The surface this binder covers, on a bacterial rRNA maturation factor, spans several strands, an adjacent helix and nearby loops. It mixes greasy and aromatic side chains with charged ones.

Target sequence: MIKVNVYKQSNYPIKATKIKAVVQLVLEKNGIMSDSTVEVALVGRKKIAELAMSYLGESEQVAGEHPVLAFPDSEIDQPFIYQPGHDLYLGEIIIGYPKAVETANTSGKLVEQVVLELAEHGALHLAGIHHD

The starting binder, an 87-residue miniprotein: NRISDEDLERLRRRAREIRRKGFAEAFPSEEEYEEFLSFLRRLAESGSERARSILRSIERYDWANEIDRLLIVVLARRFLREMLREQ

Here is the predicted structure of the unmutated complex.
């Protein structure tokens, strides 16, 4: 039902199937039951910084510090405009892999563990579990 | 600078396609992507700072790269939302 496409900017040793499972589970538990699509990308520091500067208007100094950015489709227009017979496009989750490595090192977690937690956080944002 | 009725309808159609199809089908060919870029350049030349800002970001990306295509769509959605709200 929920199609999660996973893209990696580099050969990051993270199992895409685990990312898909976590995102699917979070969305399903939060009421997303229709056929849906989510895009997930693991990127380097420069790419996520460029996106944060362009989309959020942030300075270069803070833009590269994002571990994850989530772009729900509902923020673009009206939330949950459902059309029967069409897949619901939920949005995108962009994960900064080098920041995830830093977090794993400082927290004593495996990098994959941190990436999965970031994917979960992004999925909650797409499901509307986020305040301004 | 006001956007012509024809350009406004092009913006609305592009916004619907991106929302319905996701990034993989928002620009089904490089030709359609280049047409969108040309449209943005025209808006930027006519005074749209939003079009100019988005172009600076998008033009550094490579259409052939899957992740860059995803980021292009993210930025295009923001641009289209902002332009349509102001019309």
């Amino acid at each position: 039902m929920i199609k999660v496409n996973v893209y990696k900017q580099s050969n990051y040793p993270i199992k895409a199937t685990k990312i898909k499972a976590v995102v699917q589970l979070v969305l399903e538990k939060n009421g997303i039951m229709s056929d849906s699509t989510v895009e997930v990308a693991l990127v380097g520091r420069k790419k996520i910084a460029e996106l944060a500067m362009s989309y959020l208007g942030e300075s270069e100094q803070v833009a590269g510090e994002h571990p994850v950015l989530a772009f729900p489709d509902s923020e673009i227009d009206q939330p949950f405009i459902y059309q029967p017979g069409h897949d619901l496009y939920l949005g995108e989750i962009i994960i900064g892999y080098p920041k995830a490595v830093e977090t794993a090192n400082t927290s004593g977690k495996l990098v994959e563990q941190v990436v999965l937690e970031l994917a979960e956080h992004g999925a909650l944002h797409l499901a509307g579990i986020h305040h301004d | 600078n006001r956007i012509s009725d024809e350009d406004l309808e092009r913006l609305r159609r592009r916004a619907r396609e991106i929302r319905r199809k996701g990034f993989a089908e928002a620009f089904p060919s490089e030709e359609e992507y280049e047409e969108f870029l040309s449209f943005l350049r025209r808006l930027a030349e006519s005074g749209s700072e939003r079009a100019r800002s988005i172009l600076r970001s998008i033009e550094r990306y490579d259409w052939a790269n899957e992740i860059d295509r995803l980021l292009i769509v993210v930025l295009a959605r923001r641009f289209l939302r902002e332009m349509l709200r102001e019309q």

Every structure and binding verdict here comes from computation, with no experiment behind it. All swaps are in the binder, and each variant is built on and compared with the running best.

## Positions 74 and 81

What happens with arginine in place of Val74 and phenylalanine in place of Arg81? Val74, on the binder's fourth helix, rests against the target's Tyr55, Phe71 and Glu92, while Arg81 only grazes its Glu75.

Predicted binding is sharply reduced, and no reliable bound structure emerges. A long, charged arginine may fit poorly between aromatic rings, though either swap could be responsible.

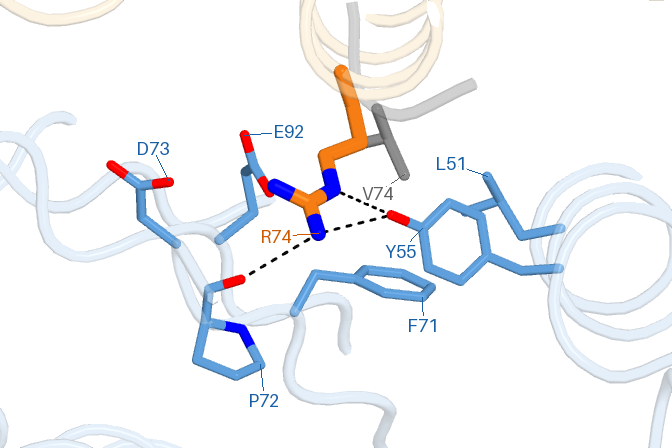
Arginine in place of Val74 near the target's Tyr55, Phe71 and Glu92, with the old side chain gray, the new one orange and target residues blue. Only one of the repeated predictions is pictured each time, with dashes for its possible hydrogen bonds; the text follows the consensus of the predictions, so the two can differ.

## Positions 57, 70 and 77

How about tyrosine in place of Ser57, arginine in place of Leu70 and histidine in place of Arg77? Ser57 hydrogen-bonds to the target's Ser54, and Leu70 touches its Glu39. Arg77 forms salt bridges with the target's Asp73 and Glu92 and a hydrogen bond to the Phe71 backbone.

Predicted binding is greatly reduced, leaving the binder's placement uncertain. Histidine, short and mostly neutral, probably cannot do arginine's job, but the three swaps can't be separated.

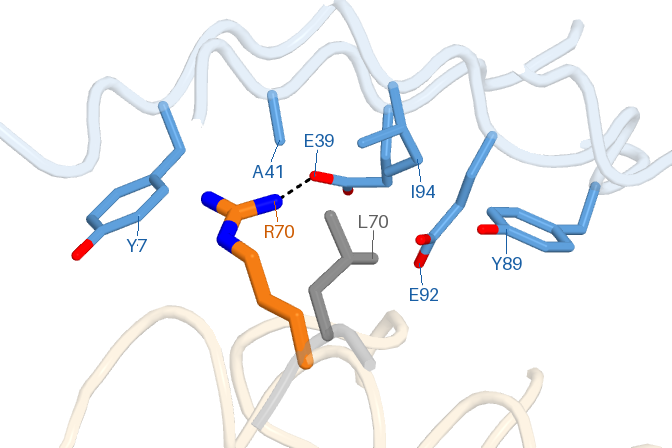
Arginine in place of Leu70, near the target's Tyr7, Glu39 and Glu92.

## Positions 19, 22 and 77

What about glutamine in place of Arg19, serine in place of Gly22 and glutamate in place of Arg77? In a binder loop, Arg19 touches the target's Asp73 and Gly22 brushes its Tyr89. Arg77 pairs with the target's two acids.

This variant has no dependable docked position, and predicted binding is much reduced. Repulsion between Glu77 and those acids is a plausible cause.

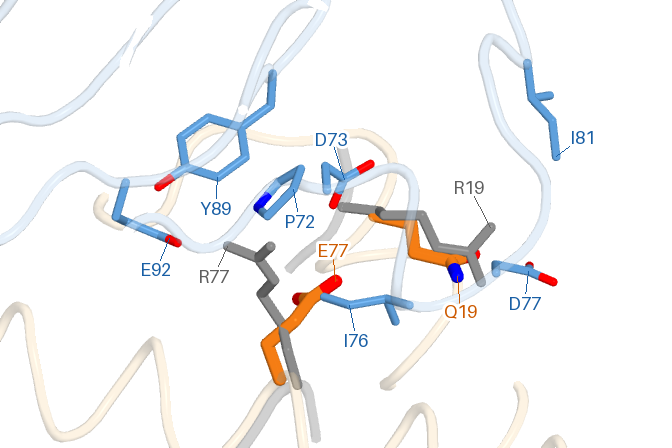
Glutamate in place of Arg77 and glutamine in place of Arg19, laid onto the earlier design's pose near the target's Asp73 and Glu92.

## Position 73

What does asparagine in place of Val73 do? This fourth-helix valine makes only glancing contact with the target's Glu92.

Predicted binding is improved, and the variant becomes the running best. Asn73 has no lasting contact with the target, so the contacts don't explain the gain.

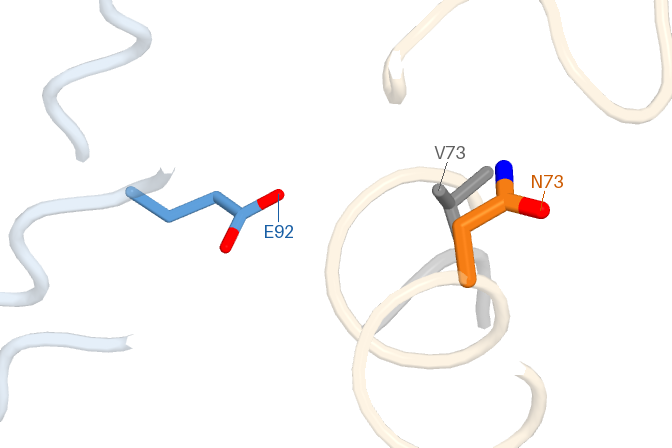
Asparagine in place of Val73, with the target's Glu92.

## Positions 61 and 70

How does the binder fare with methionine in place of Tyr61 and tryptophan in place of Leu70? Tyr61, in a loop, lies against the target's Lys47 and hydrogen-bonds to its Leu51 backbone. Leu70 meets the target's Glu39 and Glu92.

Predicted binding is heavily reduced, with no trustworthy complex to inspect. Tryptophan may be too bulky against the strands, or the ring at 61 may be missed.

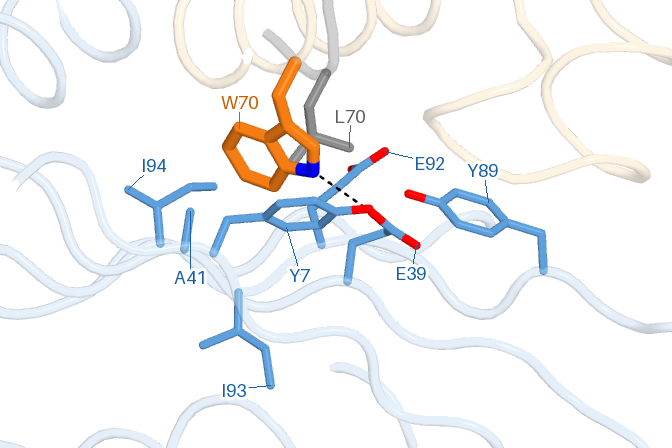
Tryptophan in place of Leu70, near the target's Tyr7, Glu39 and Glu92.

## Position 77

What comes of asparagine in place of Arg77 alone? The arginine bridges the target's Asp73 and Glu92 and hydrogen-bonds to the backbone of Phe71 and Pro72.

Predicted binding is reduced. Asn77 just brushes Glu92, apparently lacking the reach and charge to hold that network.

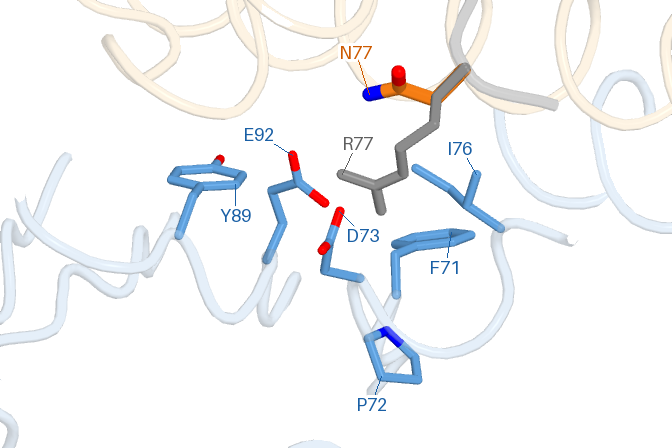
Asparagine in place of Arg77, near the target's Phe71, Pro72, Asp73 and Glu92.

## Positions 22 and 70

What follows from serine in place of Gly22 and isoleucine in place of Leu70? Gly22 skims the target's Tyr89, and Leu70 sits against its Glu39 and Glu92.

The pair improves predicted binding and is carried forward. Ser22 settles against Tyr89, while Ile70 keeps leucine's partners and adds the target's Tyr7. Closer packing probably outweighs the loss of Arg77's salt bridge to Asp73, though neither swap can claim sole credit.

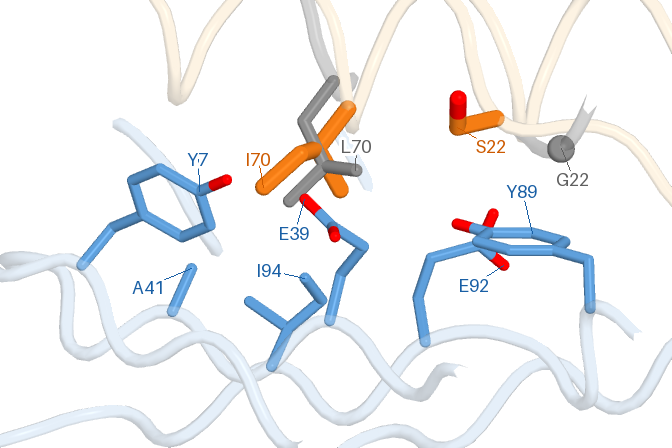
Isoleucine in place of Leu70 and serine in place of Gly22, near the target's Tyr7, Glu39, Tyr89 and Glu92.

## Position 78

Does tryptophan in place of Arg78 make a difference? This fourth-helix arginine lies along the target's Tyr55 and hydrogen-bonds to its backbone.

Predicted binding is essentially unchanged, so the running best stands. Trp78 still leans on Tyr55 without the hydrogen bond, suggesting that packing matters more here.

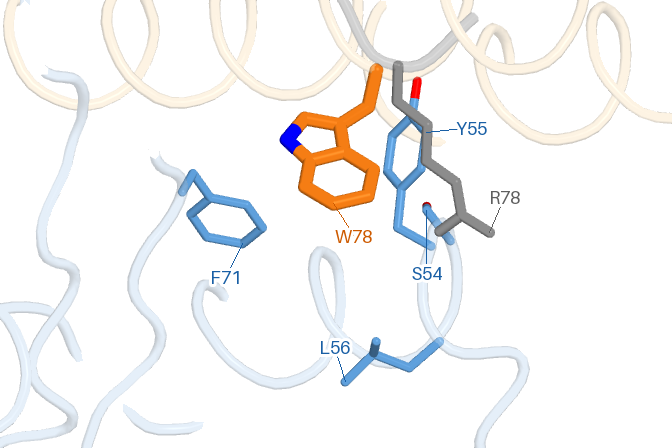
Tryptophan in place of Arg78, near the target's Ser54 and Tyr55.

## Position 67

And valine in place of Ile67? From the fourth helix, the isoleucine covers the target's Tyr7, Lys8, Gln9, Ala41 and Val43.

Predicted binding stays about level, and isoleucine remains. The shorter valine gives up Ala41 and Val43. New contacts elsewhere, including a salt bridge from the binder's Arg20 to the target's Asp73, may compensate.

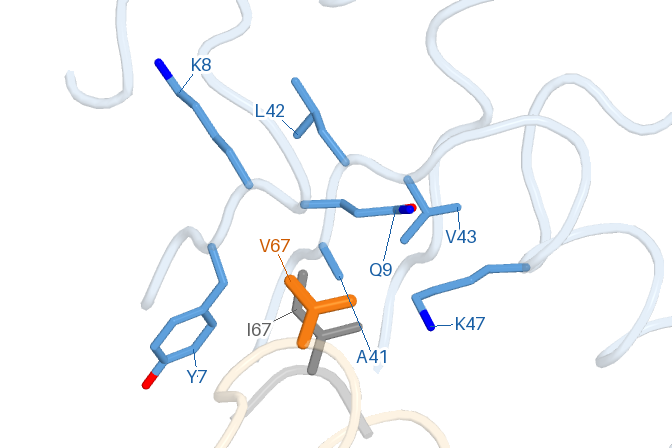
Valine in place of Ile67, near the target's Tyr7, Lys8, Gln9, Ala41 and Val43.

## Positions 19 and 20

What is the effect of leucine in place of Arg19 and glycine in place of Arg20? Arg19 now forms a salt bridge with the target's Glu75, and Arg20's backbone hydrogen-bonds to its Asp73.

With predicted binding improved, both swaps join the running best. Leu19 makes no persistent target contact, and Gly20 preserves the backbone bond. The binder's Arg77 regains its salt bridge to Asp73, and Arg81 bonds to that residue's backbone. Removing the loop arginines may give these helix arginines better access.

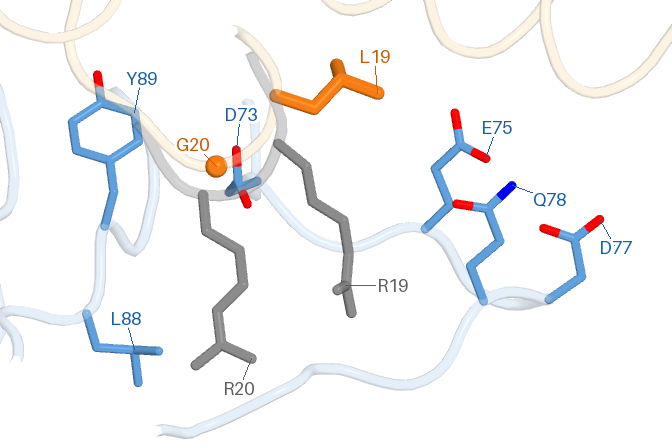
Glycine in place of Arg20 and leucine in place of Arg19, near the target's Asp73 and Glu75.

## Positions 21 and 57

What about serine in place of Lys21 and glycine in place of Ser57? Lys21 grazes the target's Asp73 and Tyr89, while Ser57, on the third helix, hydrogen-bonds to its Ser54.

Together they reduce predicted binding. Ser21 only skims the target's Gln83 and Tyr89, and Gly57 loses the hydrogen bond. Glycine may also loosen the helix, though the blame could be shared.

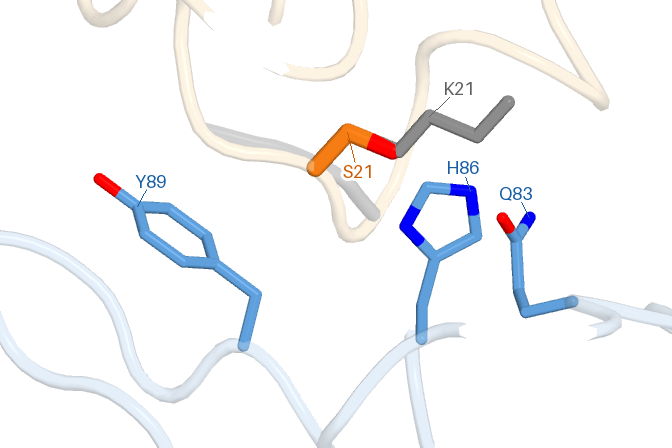
Serine in place of Lys21, near the target's Gln83, His86 and Tyr89.

## Positions 70 and 81

What happens with leucine in place of Ile70 and alanine in place of Arg81? Ile70 touches the target's Tyr7, Glu39 and Glu92. Arg81 has salt bridges to its Asp73 and Glu75, plus the bond to Asp73's backbone.

Predicted binding is steeply reduced. Leu70 lets go of Glu92, and Ala81 holds on to nothing. Since earlier designs tolerated leucine, losing the arginine is the likelier main cause, but it isn't tested alone.

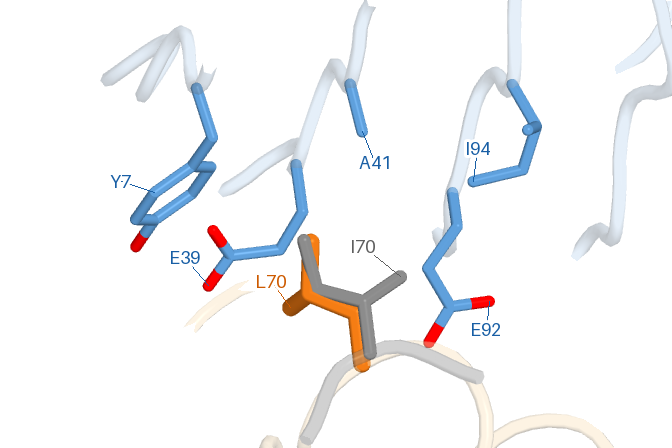
Leucine in place of Ile70, near the target's Tyr7, Glu39 and Glu92.

## Positions 61, 65 and 78

How about phenylalanine in place of Tyr61, aspartate in place of Asn65 and lysine in place of Arg78? Tyr61 now hydrogen-bonds to the target's Glu50, the loop residue Asn65 has no regular partner, and Arg78 lies along and bonds to the target's Tyr55.

Predicted binding is improved, making this the running best. Phe61 rests on the target's Lys47 and Glu50, Lys78 stays against Tyr55, and Asp65 remains unengaged. The binder's Ile67 and Leu71 also regain the target's Lys8 and Ile94, respectively. Better packing may explain the gain, which belongs to the trio.

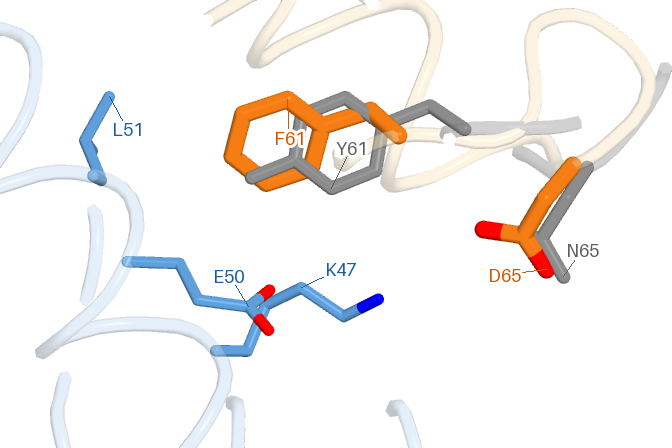
Phenylalanine in place of Tyr61 and aspartate in place of Asn65, near the target's Lys47, Glu50 and Leu51.

## Positions 15 and 60

What do valine in place of Ala15 and lysine in place of Arg60 bring? Ala15, on the first helix, has no stable target contact. Arg60, on the third, lightly touches the target's Glu50 and Ser54.

Predicted binding is reduced, even though Lys60 forms a salt bridge with Glu50 and Val15 stays clear of the target. The contacts don't account for this, though valine does suit helices less well than alanine.

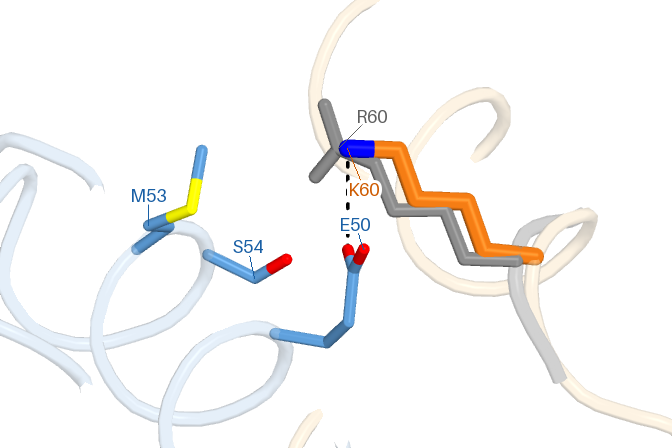
Lysine in place of Arg60, near the target's Glu50, Met53 and Ser54.

## Position 77 again

How does glutamine in place of Arg77 compare? The arginine links the target's Asp73, Glu92 and Phe71 backbone.

The swap reduces predicted binding. Gln77 merely grazes Asp73, and the binder's Phe61 and Ile67 lose some packing. As with asparagine, a neutral amide seems unable to replace a long, positive side chain.

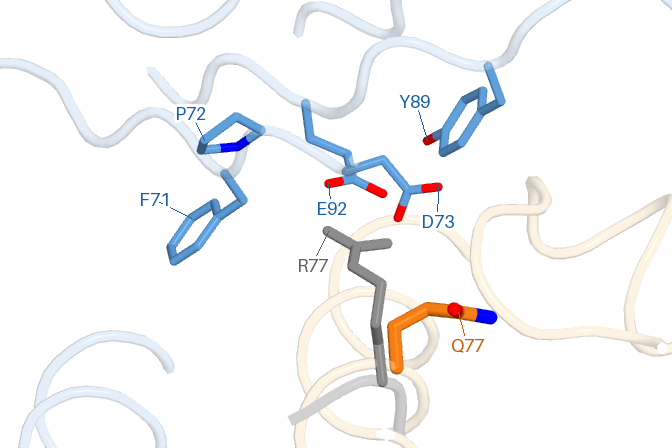
Glutamine in place of Arg77, near the target's Phe71, Asp73 and Glu92.

## Position 20

What about aspartate in place of Gly20? The glycine's backbone hydrogen-bonds to the target's Asp73.

Predicted binding is reduced. Asp20 presses against Asp73 without that bond, and the neighboring negative charges probably repel.

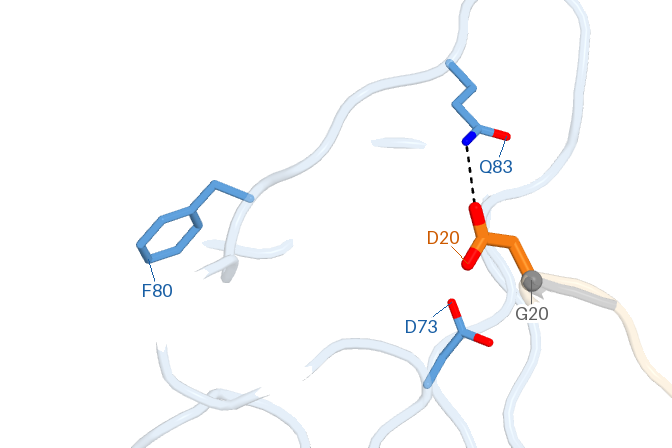
Aspartate in place of Gly20, near the target's Asp73, Phe80 and Gln83.

## What this target wants

The overall best carries Leu19, Gly20, Ser22, Phe61, Asp65, Ile70, Asn73 and Lys78. Its modelled interface is confident, and its predicted binding is greatly improved over the start.

Its sequence: NRISDEDLERLRRRAREILGKSFAEAFPSEEEYEEFLSFLRRLAESGSERARSILRSIERFDWADEIDRILINVLARKFLREMLREQ

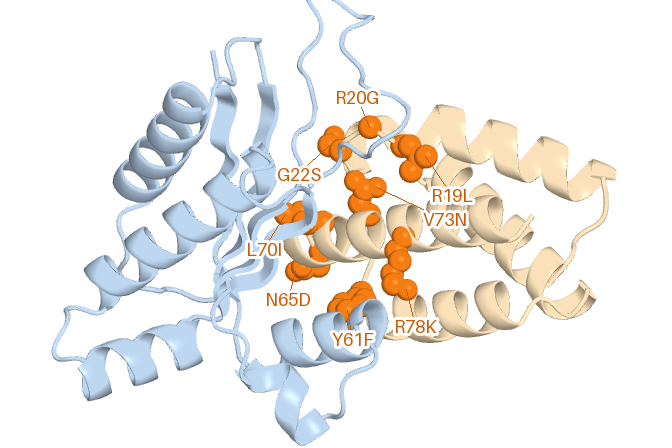
The whole final complex, target pale blue and binder pale orange, with side chains that differ from the start as orange spheres.

The predictions favor a fourth helix that lays aliphatic side chains, Ile67, Ile70, Leu71, Val74 and Leu75, across the target's strands and helix, with Asp68 pairing with the target's Lys47. They favor arginine at 77 for the target's Asp73 and Glu92, since every replacement fares worse, and probably arginine at 81 too.

Around this core, the best design has a ring at 61, serines at 22 and 57, and glycine at 20. Position 67 tolerates valine, and 78 accepts arginine, lysine or tryptophan against the target's Tyr55.

The predictions argue against acidic side chains near the target's Asp73 and, less certainly because those swaps came with others, against large or charged residues at 70 and 74.